The nanobody covered a patch of its target, a bacterial PTS EIIA type-4 domain-containing protein, made up of an exposed strand, the helices on either side and the neighboring loops. Hydrophobic side chains and open backbone lay there among charged residues.

Target sequence: MTGIVICHKSLAFDLIETASTILGHKEDLHGFSNEKITTEEAVTQIKSLIKTIGDPENVVFMVDLQGGNCWTIAKILTRSHSGYFVLSGVNLPMIFSFLTKKNQLSALDLIHTIEKDAHRGILLEP

Starting nanobody: QVQLQESGGGLVQAGGSLRLSCAASGTTFRISHAGWYRQAPGKERELVAGISLGGTAHYADSVKSRFTISRDNAKNTVYLQMNSLKPEDTAVYYCAALFEGLRGYLYWGQGTQVTVSS

In silico complex, binder last:
């Protein structure tokens, strides 16, 4: 499973760098920013990125905002390939779950698990 | 400014060999993933070969066993060894690369012409 984080500004890169610092790796995880680029150009560039990294059968796009431009870019990409998935509301728990569990689970089990773990990382306290 | 410079193209007879090089400059970041693409006149640009940071390679079916992609991390350079060249390999060859760093842009070289005569 390959993960592509798509966010506004530098957020995708900062999330990945933070996770990499804590976990010691960022294997199969890539960042992309929609800054100063059209939706069509972003889709084209991400398709080239996917081909360059080895045209993986399964990709999960982790995006910042459901319904936003990054989400739209990811949704267009999923129309072209049944093995591509989109998760919105990306956070550190989602990325930690991906990086720690991607080699243990099937693609379908992984995408459901990382969605669940993203929610589990949001707790109201006390 | 990050730049990728291809070299090693030229004219060669069918059955011959060429070695392409792609050198990164203008950055301290290492190439994480790279690929060679080609575009013949009137055709879409297609991936020929790609390589990961760890050296794992993948190839288009049309060049499998004839082309070999490799890398030299110390020189921040990627290579394409092209053997048993055919006239249908005639194209402009482009290097593309991702760099380890804050931004994951795919960077492109300007291209080098490869012409295979029969």
């Amino acid at each position: 499973m390959t993960g592509i984080v798509i966010c506004h500004k530098s957020l995708a890169f900062d999330l990945i760098e933070t996770a990499s610092t804590i976990l010691g790796h960022k294997e199969d995880l890539h960042g992309f920013s929609n800054e100063k680029i059209t939706t069509e150009e972003a889709v084209t560039q991400i398709k080239s990125l996917i081909k360059t990294i080895g045209d993986p059968e399964n990709v999960v796009f982790m995006v910042d905002l459901q319904g936003g431009n990054c989400w739209t870019i990811a949704k267009i990409l999923t129309r072209s390939h049944s093995g591509y998935f989109v998760l919105s509301g990306v956070n550190l728990p989602m990325i930690f779950s991906f990086l720690t569990k991607k080699n243990q689970l099937s693609a379908l089990d992984l995408i459901h698990t990382i969605e669940k773990d993203a929610h589990r990382g949001i707790l109201l306290e006390p | 400014q990050v730049q990728l410079q291809e070299s090693g193209g030229g004219l060669v007879q069918a059955g011959g060999s060429l070695r392409l090089s792609c050198a990164a400059s203008g950055t301290t970041f290492r190439i994480s993933h790279a690929g060679w693409y080609r575009q013949a006149p009137g055709k879409e640009r297609e991936l020929v070969a790609g390589i990961s940071l760890g050296g794992t390679a993948h190839y288009a079916d049309s060049v499998k066993s004839r082309f070999t992609i490799s890398r030299d991390n110390a020189k921040n350079t990627v290579y394409l060894q092209m053997n048993s060249l055919k006239p249908e390999d005639t194209a402009v060859y482009y290097c593309a690369a991702l760099f380890e760093g804050l931004r994951g842009y795919l960077y492109w070289g300007q291209g080098t012409q490869v012409t295979v005569s029969s």

All structures and binding effects here were computed, not measured in a laboratory. Residues are numbered sequentially along each chain, not by an antibody scheme.

At the start, the binder's His33, Tyr37, His58, Leu98 and Leu106 met the target's helix around Ser48 to Ile53, while its Arg103 reached the target's Phe13 and Glu35. Each step edited the template, meaning the best design so far.

## Step 1: Arginines in two loops

Leu53→Arg/Gly101→Arg left predicted binding about the same. Neither original residue had a steady target contact. Arg53, in CDR2, only grazed the target's Lys26, and Arg101, in CDR3, formed a salt bridge with the target's Glu17. That new charge pair did not earn the edits a place in the template.

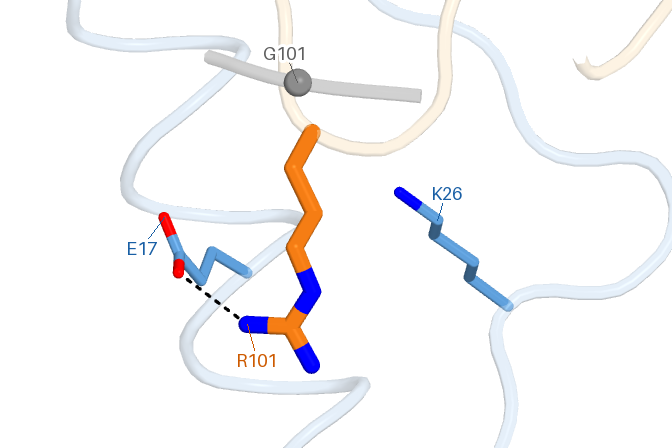
Gly101→Arg near the target's Glu17 and Lys26, with the old side chain gray, the new one orange and target residues blue. Here and below, any dashes link polar atoms that lie close in one sampled model; the text follows the consensus of the predictions, so the two can differ.

## Step 2: Positions 33 and 106

His33→Arg/Leu106→Ile brought a large predicted loss. His33, in CDR1, had rested on the target's Ile53, and Leu106, in CDR3, on its Ser48 and Thr52. The variant could not be placed reliably, so either the long charged arginine or the differently branched isoleucine may have spoiled the fit.

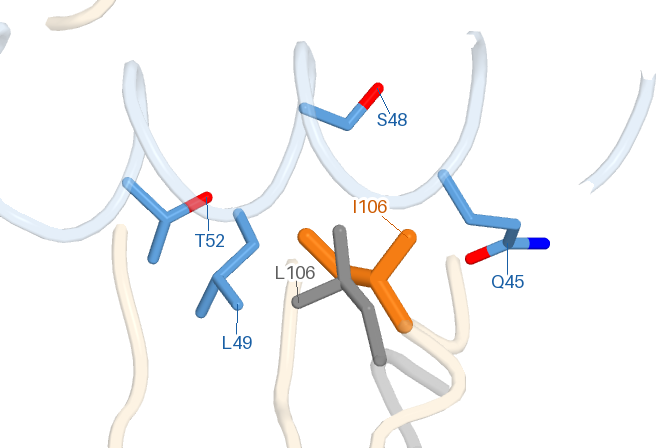
Leu106→Ile beside the target's Gln45, Ser48, Leu49 and Thr52.

## Step 3: A charge reversal in CDR3

With Arg103→Asp, predicted affinity fell. Arginine had packed against the target's Phe13 and paired with its Glu35. Aspartate did neither, making a backbone-to-backbone hydrogen bond with the target's Ser33 instead. New contacts elsewhere, including a salt bridge from Glu100 to the target's Lys26, apparently did not compensate.

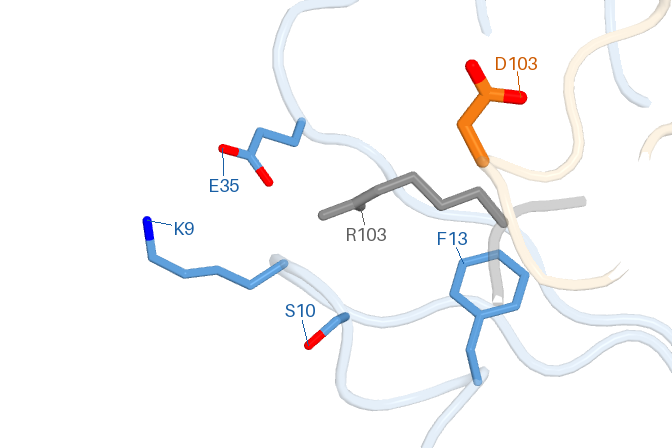
Arg103→Asp with the target's Lys9, Ser10, Phe13 and Glu35.

## Step 4: Positions 102 and 103

Leu102→Asn/Arg103→Tyr ranked far worse. Leu102 had only brushed the target's Phe13, and tyrosine could not reproduce Arg103's salt bridge to the target's Glu35. With no dependable model of the complex, the two effects could not be separated.

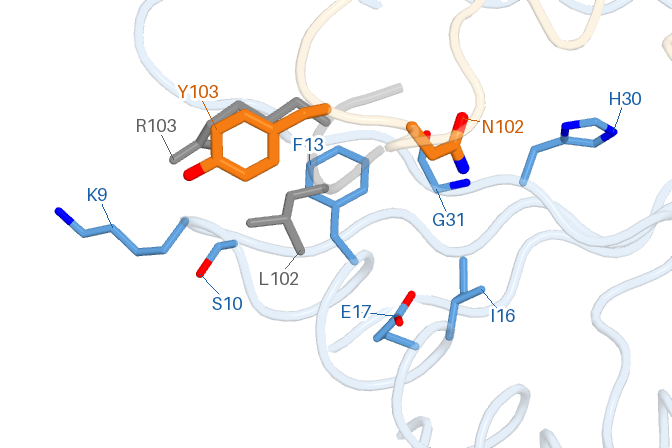
Leu102→Asn/Arg103→Tyr near the target's Phe13, Glu17, His30 and Gly31.

## Step 5: Positions 53 and 98

Leu53→Arg/Leu98→Val was predicted to boost binding. The smaller Val98, in CDR3, preserved leucine's packing against the target's Leu49. Arg53 now lay along the target's Lys26 and hydrogen-bonded to its backbone, despite their like charges.

The binder's His33 also reached the target's His30, and Glu100 paired with Lys26. Arg103 left the target's Phe13 and gained a backbone bond to its Ser33. The nanobody may have settled more closely on the strand, though neither edit could take sole credit. Both entered the template.

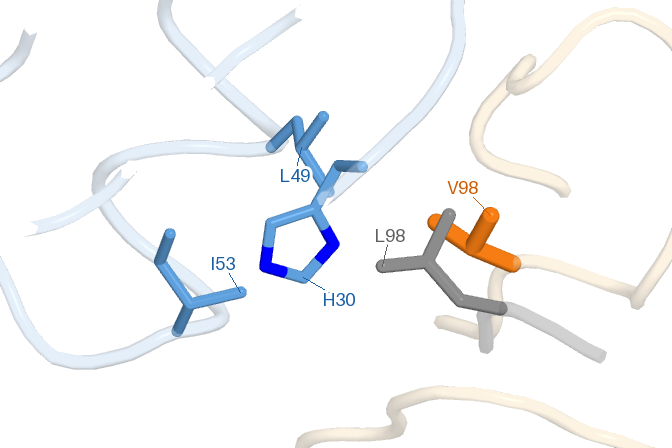
Leu98→Val among the target's His30, Leu49 and Ile53.

## Step 6: A ring at position 104

Predicted binding was much weaker with Gly104→Tyr. This CDR3 glycine had lightly touched the target's Phe13, Gly31, Phe32 and Leu49. Tyrosine packed against Phe13, and Arg103 gained a salt bridge to the target's Asp14, but His33 lost the target's His30 and Arg53 lost its bond to Lys26. The ring probably needed more room than the strand allowed.

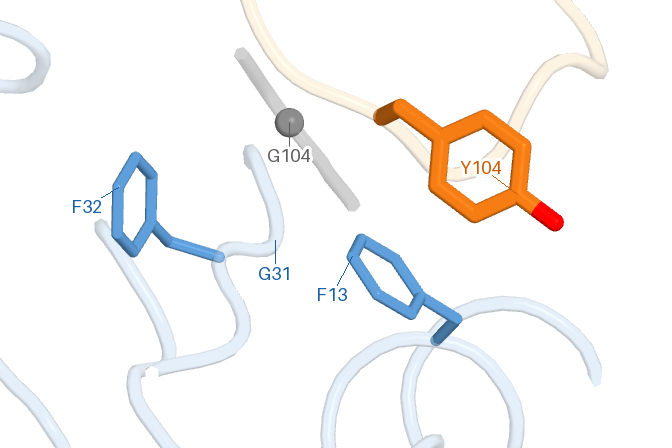
Gly104→Tyr beside the target's Phe13, Gly31 and Phe32.

## Step 7: Positions 53 and 104

Arg53→Tyr/Gly104→Leu also produced a large predicted loss, with no reliable binding geometry. It removed the arginine that held the target's Lys26 backbone and again put bulk at position 104. That fitted a need for glycine there, although Tyr53 could have contributed.

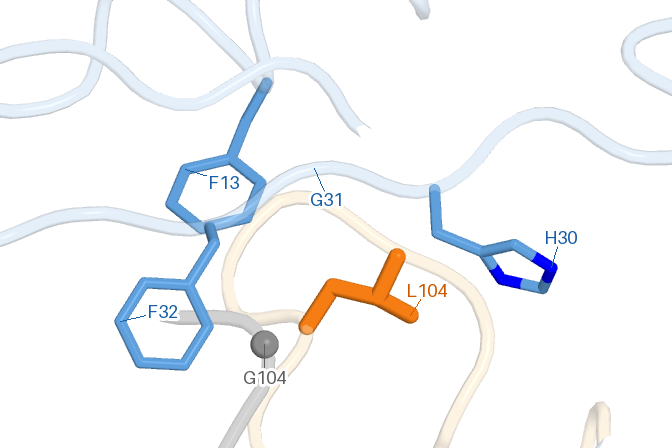
Gly104→Leu with the target's Phe13, His30, Gly31 and Phe32.

## Step 8: Positions 35 and 105

Gly35→Arg/Tyr105→Leu was predicted to diminish binding sharply. The binder's Gly35, in CDR1, had just touched the target's Thr52. Tyr105, in CDR3, had packed against the target's Phe32 and Ile37 and hydrogen-bonded to the backbone of its Ser33 and Glu35. The variant's placement was uncertain, leaving crowding by arginine and loss of tyrosine's contacts both plausible.

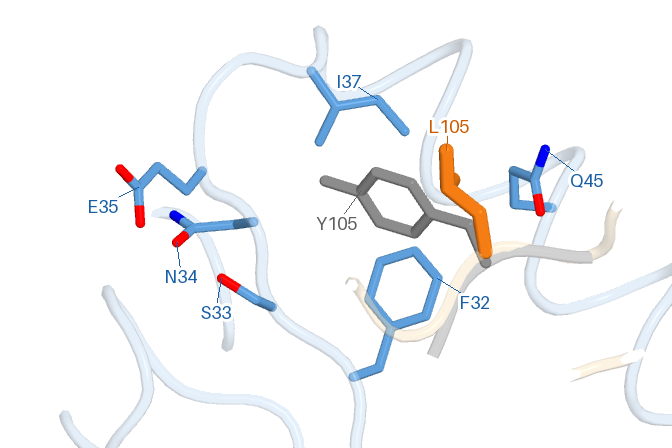
Tyr105→Leu, laid onto the earlier design's pose, near the target's Phe32, Ser33, Glu35 and Ile37.

## Step 9: Positions 100 and 105

Glu100→Asn/Tyr105→Leu ranked level with the template, which stayed unchanged. Asn100 gave up the salt bridge to the target's Lys26. The nanobody shifted, and Leu105 traded tyrosine's hydrogen bonds for packing against the target's Phe32, Gln45, Ile46 and Leu49. Since leucine was tolerated here, Arg35 became the likelier problem in step 8.

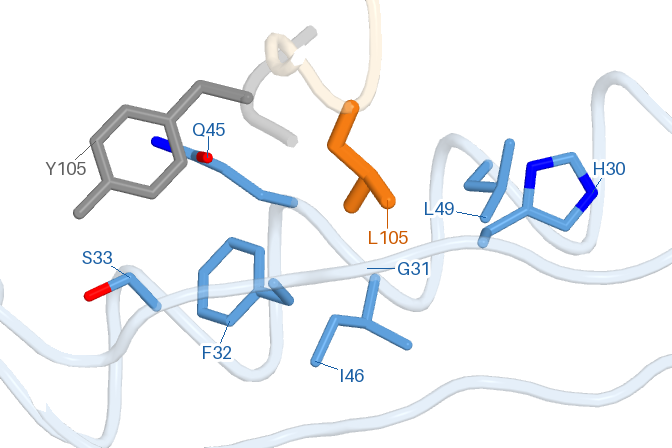
Tyr105→Leu among the target's Phe32, Gln45, Ile46 and Leu49.

## Step 10: Arginine at position 101

Gly101→Arg gave a predicted gain and joined the template. Where glycine had made no steady contact, arginine packed against the target's Phe13 and formed a salt bridge with its Asp14. A long, positive side chain suits an aromatic ring beside an acid, and this seemed to outweigh Tyr37's lost bond to the target's Ser48 backbone. In step 1, on a different background, the same arginine had reached Glu17 instead.

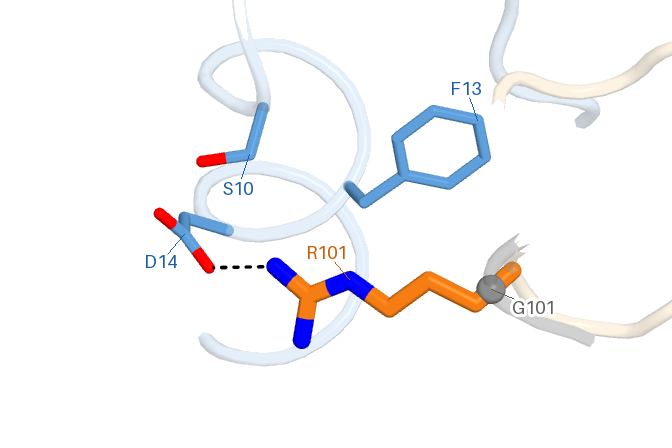
Gly101→Arg with the target's Ser10, Phe13 and Asp14.

## Step 11: Proline in CDR3

Glu100→Pro made little difference to predicted affinity and was not kept. Proline exchanged the salt bridge to the target's Lys26 for glancing contacts with Lys26 and Phe13, and Tyr105 lost its bond to the target's Ser33. As in step 9, the salt bridge looked dispensable, perhaps because water competes well for exposed charges.

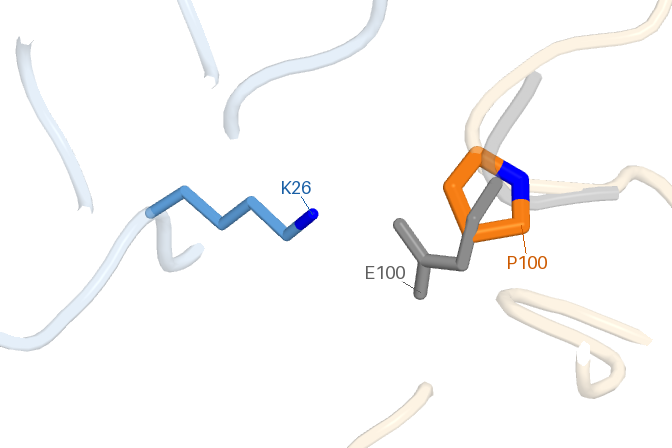
Glu100→Pro near the target's Lys26.

## Step 12: Leucine at position 105

Tyr105→Leu on its own ranked about the same, so tyrosine stayed. Leucine lost the hydrogen bonds and the contact with the target's Ile37, but packed against its Phe32 and Gln45, while Arg103 picked up a bond to the target's Glu35 backbone. Hydrophobic cover for Phe32 seemed to be enough at this position.

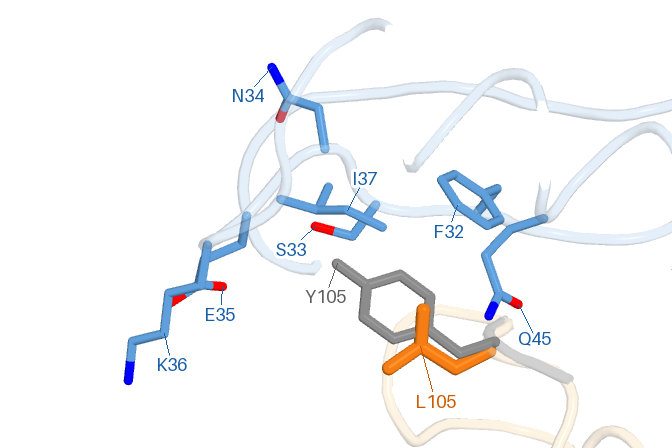
Tyr105→Leu with the target's Phe32, Ser33, Glu35, Ile37 and Gln45.

## Step 13: Positions 34 and 50

Predicted affinity fell steeply with Ala34→Asp/Gly50→His. These small residues, in CDR1 and CDR2 respectively, had both skimmed the target's Thr52. No trustworthy complex emerged. An added charge or ring may have crowded the helix or disturbed the nanobody's own fold.

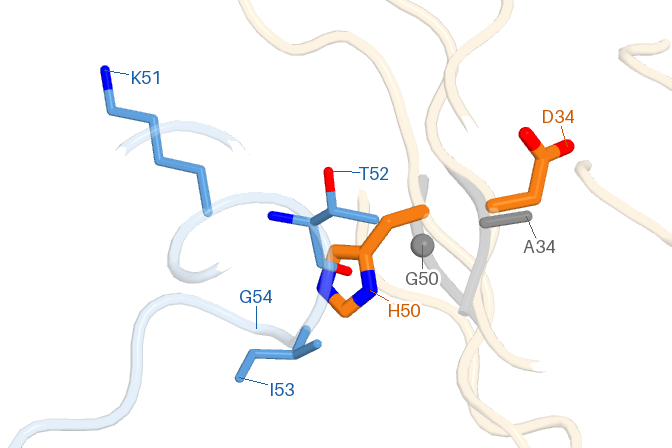
Ala34→Asp/Gly50→His near the target's Lys51, Thr52, Ile53 and Gly54.

## Step 14: Two tyrosines in CDR3

Val98→Tyr/Leu106→Tyr ranked far worse. Tyr98 kept valine's contact with the target's Leu49 and bonded to its Gly31 backbone. Tyr106 kept leucine's contacts with the target's Gln45 and Ser48 and added Leu49 and Thr52. However, Arg101 lost the target's Phe13 and Asp14, and Arg103 lost its backbone bond to Ser33. The larger rings may have made their contacts at the expense of the rest of CDR3.

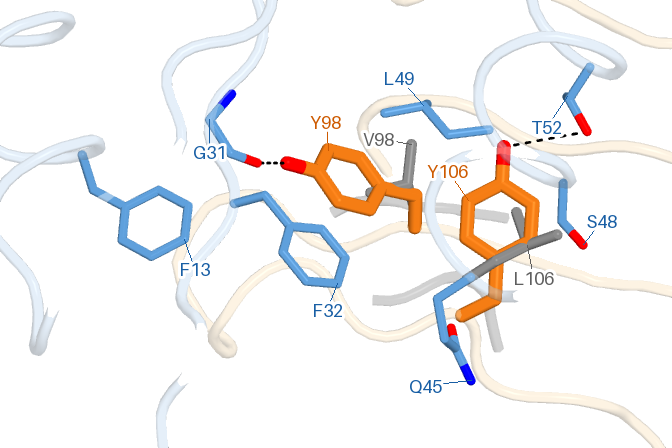
Val98→Tyr/Leu106→Tyr with the target's Gly31, Gln45, Ser48, Leu49 and Thr52.

## Step 15: Serines in two loops

A large predicted loss followed Arg53→Ser/Arg103→Ser. Ser53 had none of arginine's hold on the target's Lys26, while Ser103 retained the backbone bond to the target's Ser33 without packing against it. Arg101 also let go of the target's Phe13 and Asp14. The lost CDR2 contact was a plausible cause, though not an isolated one.

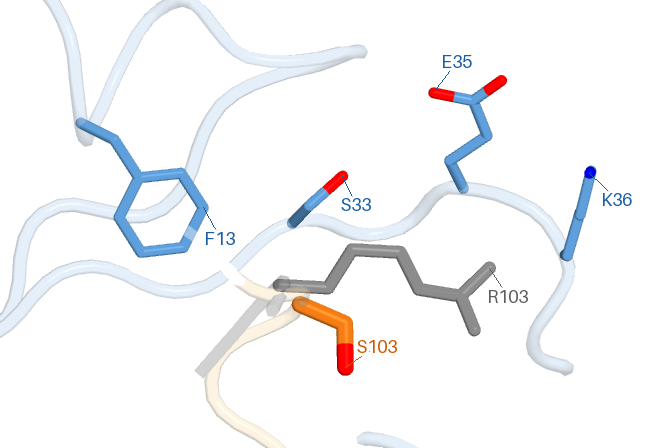
Arg103→Ser near the target's Phe13, Ser33, Glu35 and Lys36.

## Step 16: Glycine and aspartate in CDR3

Leu102→Gly/Arg103→Asp made predicted binding stronger, and the pair was carried forward. Leu102 had lacked a steady contact, and glycine just grazed the target's Phe13. Asp103 kept the backbone bond to the target's Ser33. Arg53 added a bond to the target's Leu29 backbone, while Tyr105 lost its bond to Glu35.

Asp103 had been unfavorable in step 3, but this time the outgoing arginine had no salt bridge or Phe13 packing to lose. Glycine may also have helped the loop turn.

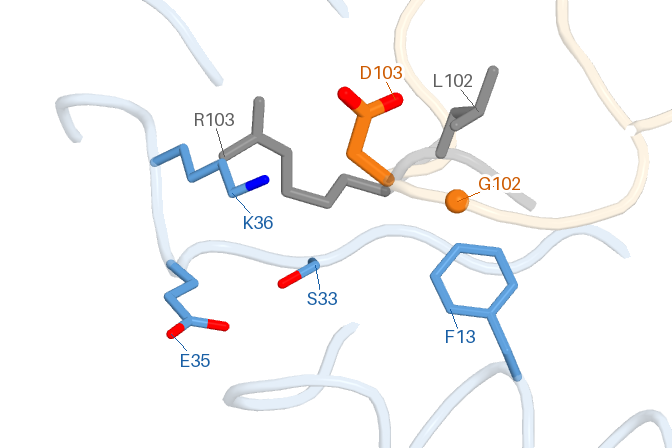
Leu102→Gly/Arg103→Asp with the target's Phe13, Ser33, Glu35 and Lys36.

## Step 17: Aspartate at position 102

Gly102→Asp ranked worse. Both residues merely brushed the target's Phe13, so direct contacts did not explain it. Elsewhere, Arg53 lost its bond to the target's Leu29 and Val98 lost its packing against Leu49, suggesting that the loop needed glycine's flexibility or disfavored another negative charge.

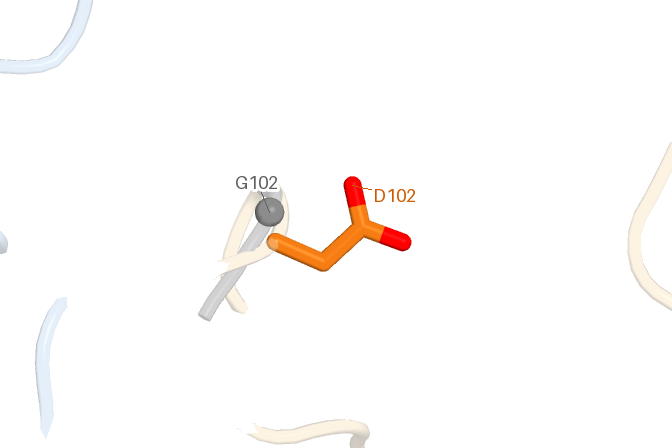
Gly102→Asp, with no target residue near enough to be drawn.

## Step 18: Positions 53 and 106

With Arg53→Tyr/Leu106→Asn, predicted binding was far weaker. Tyr53 made no steady contact, giving up both bonds to the target's Lys26 and Leu29 backbone. Asn106 retained the backbone bond to the target's Gln45 and added a bond to Ser48, but lost leucine's packing against Thr52. Either loss could have mattered.

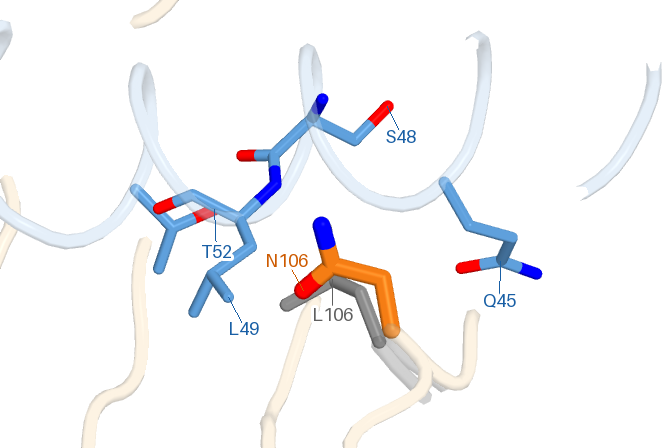
Leu106→Asn beside the target's Gln45, Ser48, Leu49 and Thr52.

## What this target wants

The best design came from step 16 and carried Leu53→Arg/Leu98→Val/Gly101→Arg/Leu102→Gly/Arg103→Asp. It ranked far better than the start and had a confidently predicted interface.

Final nanobody: QVQLQESGGGLVQAGGSLRLSCAASGTTFRISHAGWYRQAPGKERELVAGISRGGTAHYADSVKSRFTISRDNAKNTVYLQMNSLKPEDTAVYYCAAVFERGDGYLYWGQGTQVTVSS

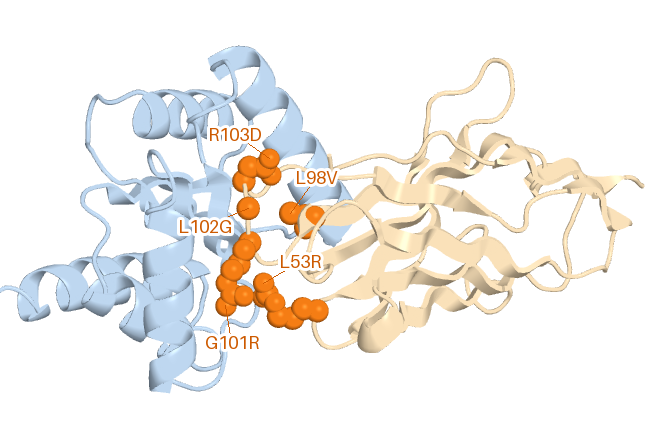
The final complex, with the target pale blue, the binder pale orange and side chains that differ from the start shown as orange spheres.

The predictions favored modest hydrophobic side chains against the target's helix, with Val98 on Leu49 and Leu106 on Ser48 and Thr52. The binder's His33, Tyr37, Leu47 and His58 completed that contact around the target's Lys51 to Gly54, though none was tested alone.

Along the strand and its loops, they favored hydrogen bonds to the target's backbone, from Arg53 to Lys26 and Leu29 and from position 103 to Ser33. Position 105 could cover the target's Phe32 with tyrosine or leucine, and position 100 did not need its charge. Arginine at 101 helped when it reached the target's Phe13 and Asp14, although those contacts were not evident in the final model.

The predictions also favored glycine at 104 and, beside Asp103, at 102. On the weaker evidence of paired edits, they argued against enlarging positions 34, 35 and 50, replacing Arg53 or Leu106, or putting rings at both 98 and 106. Extra local contacts did not pay when the rest of the binder lost its hold.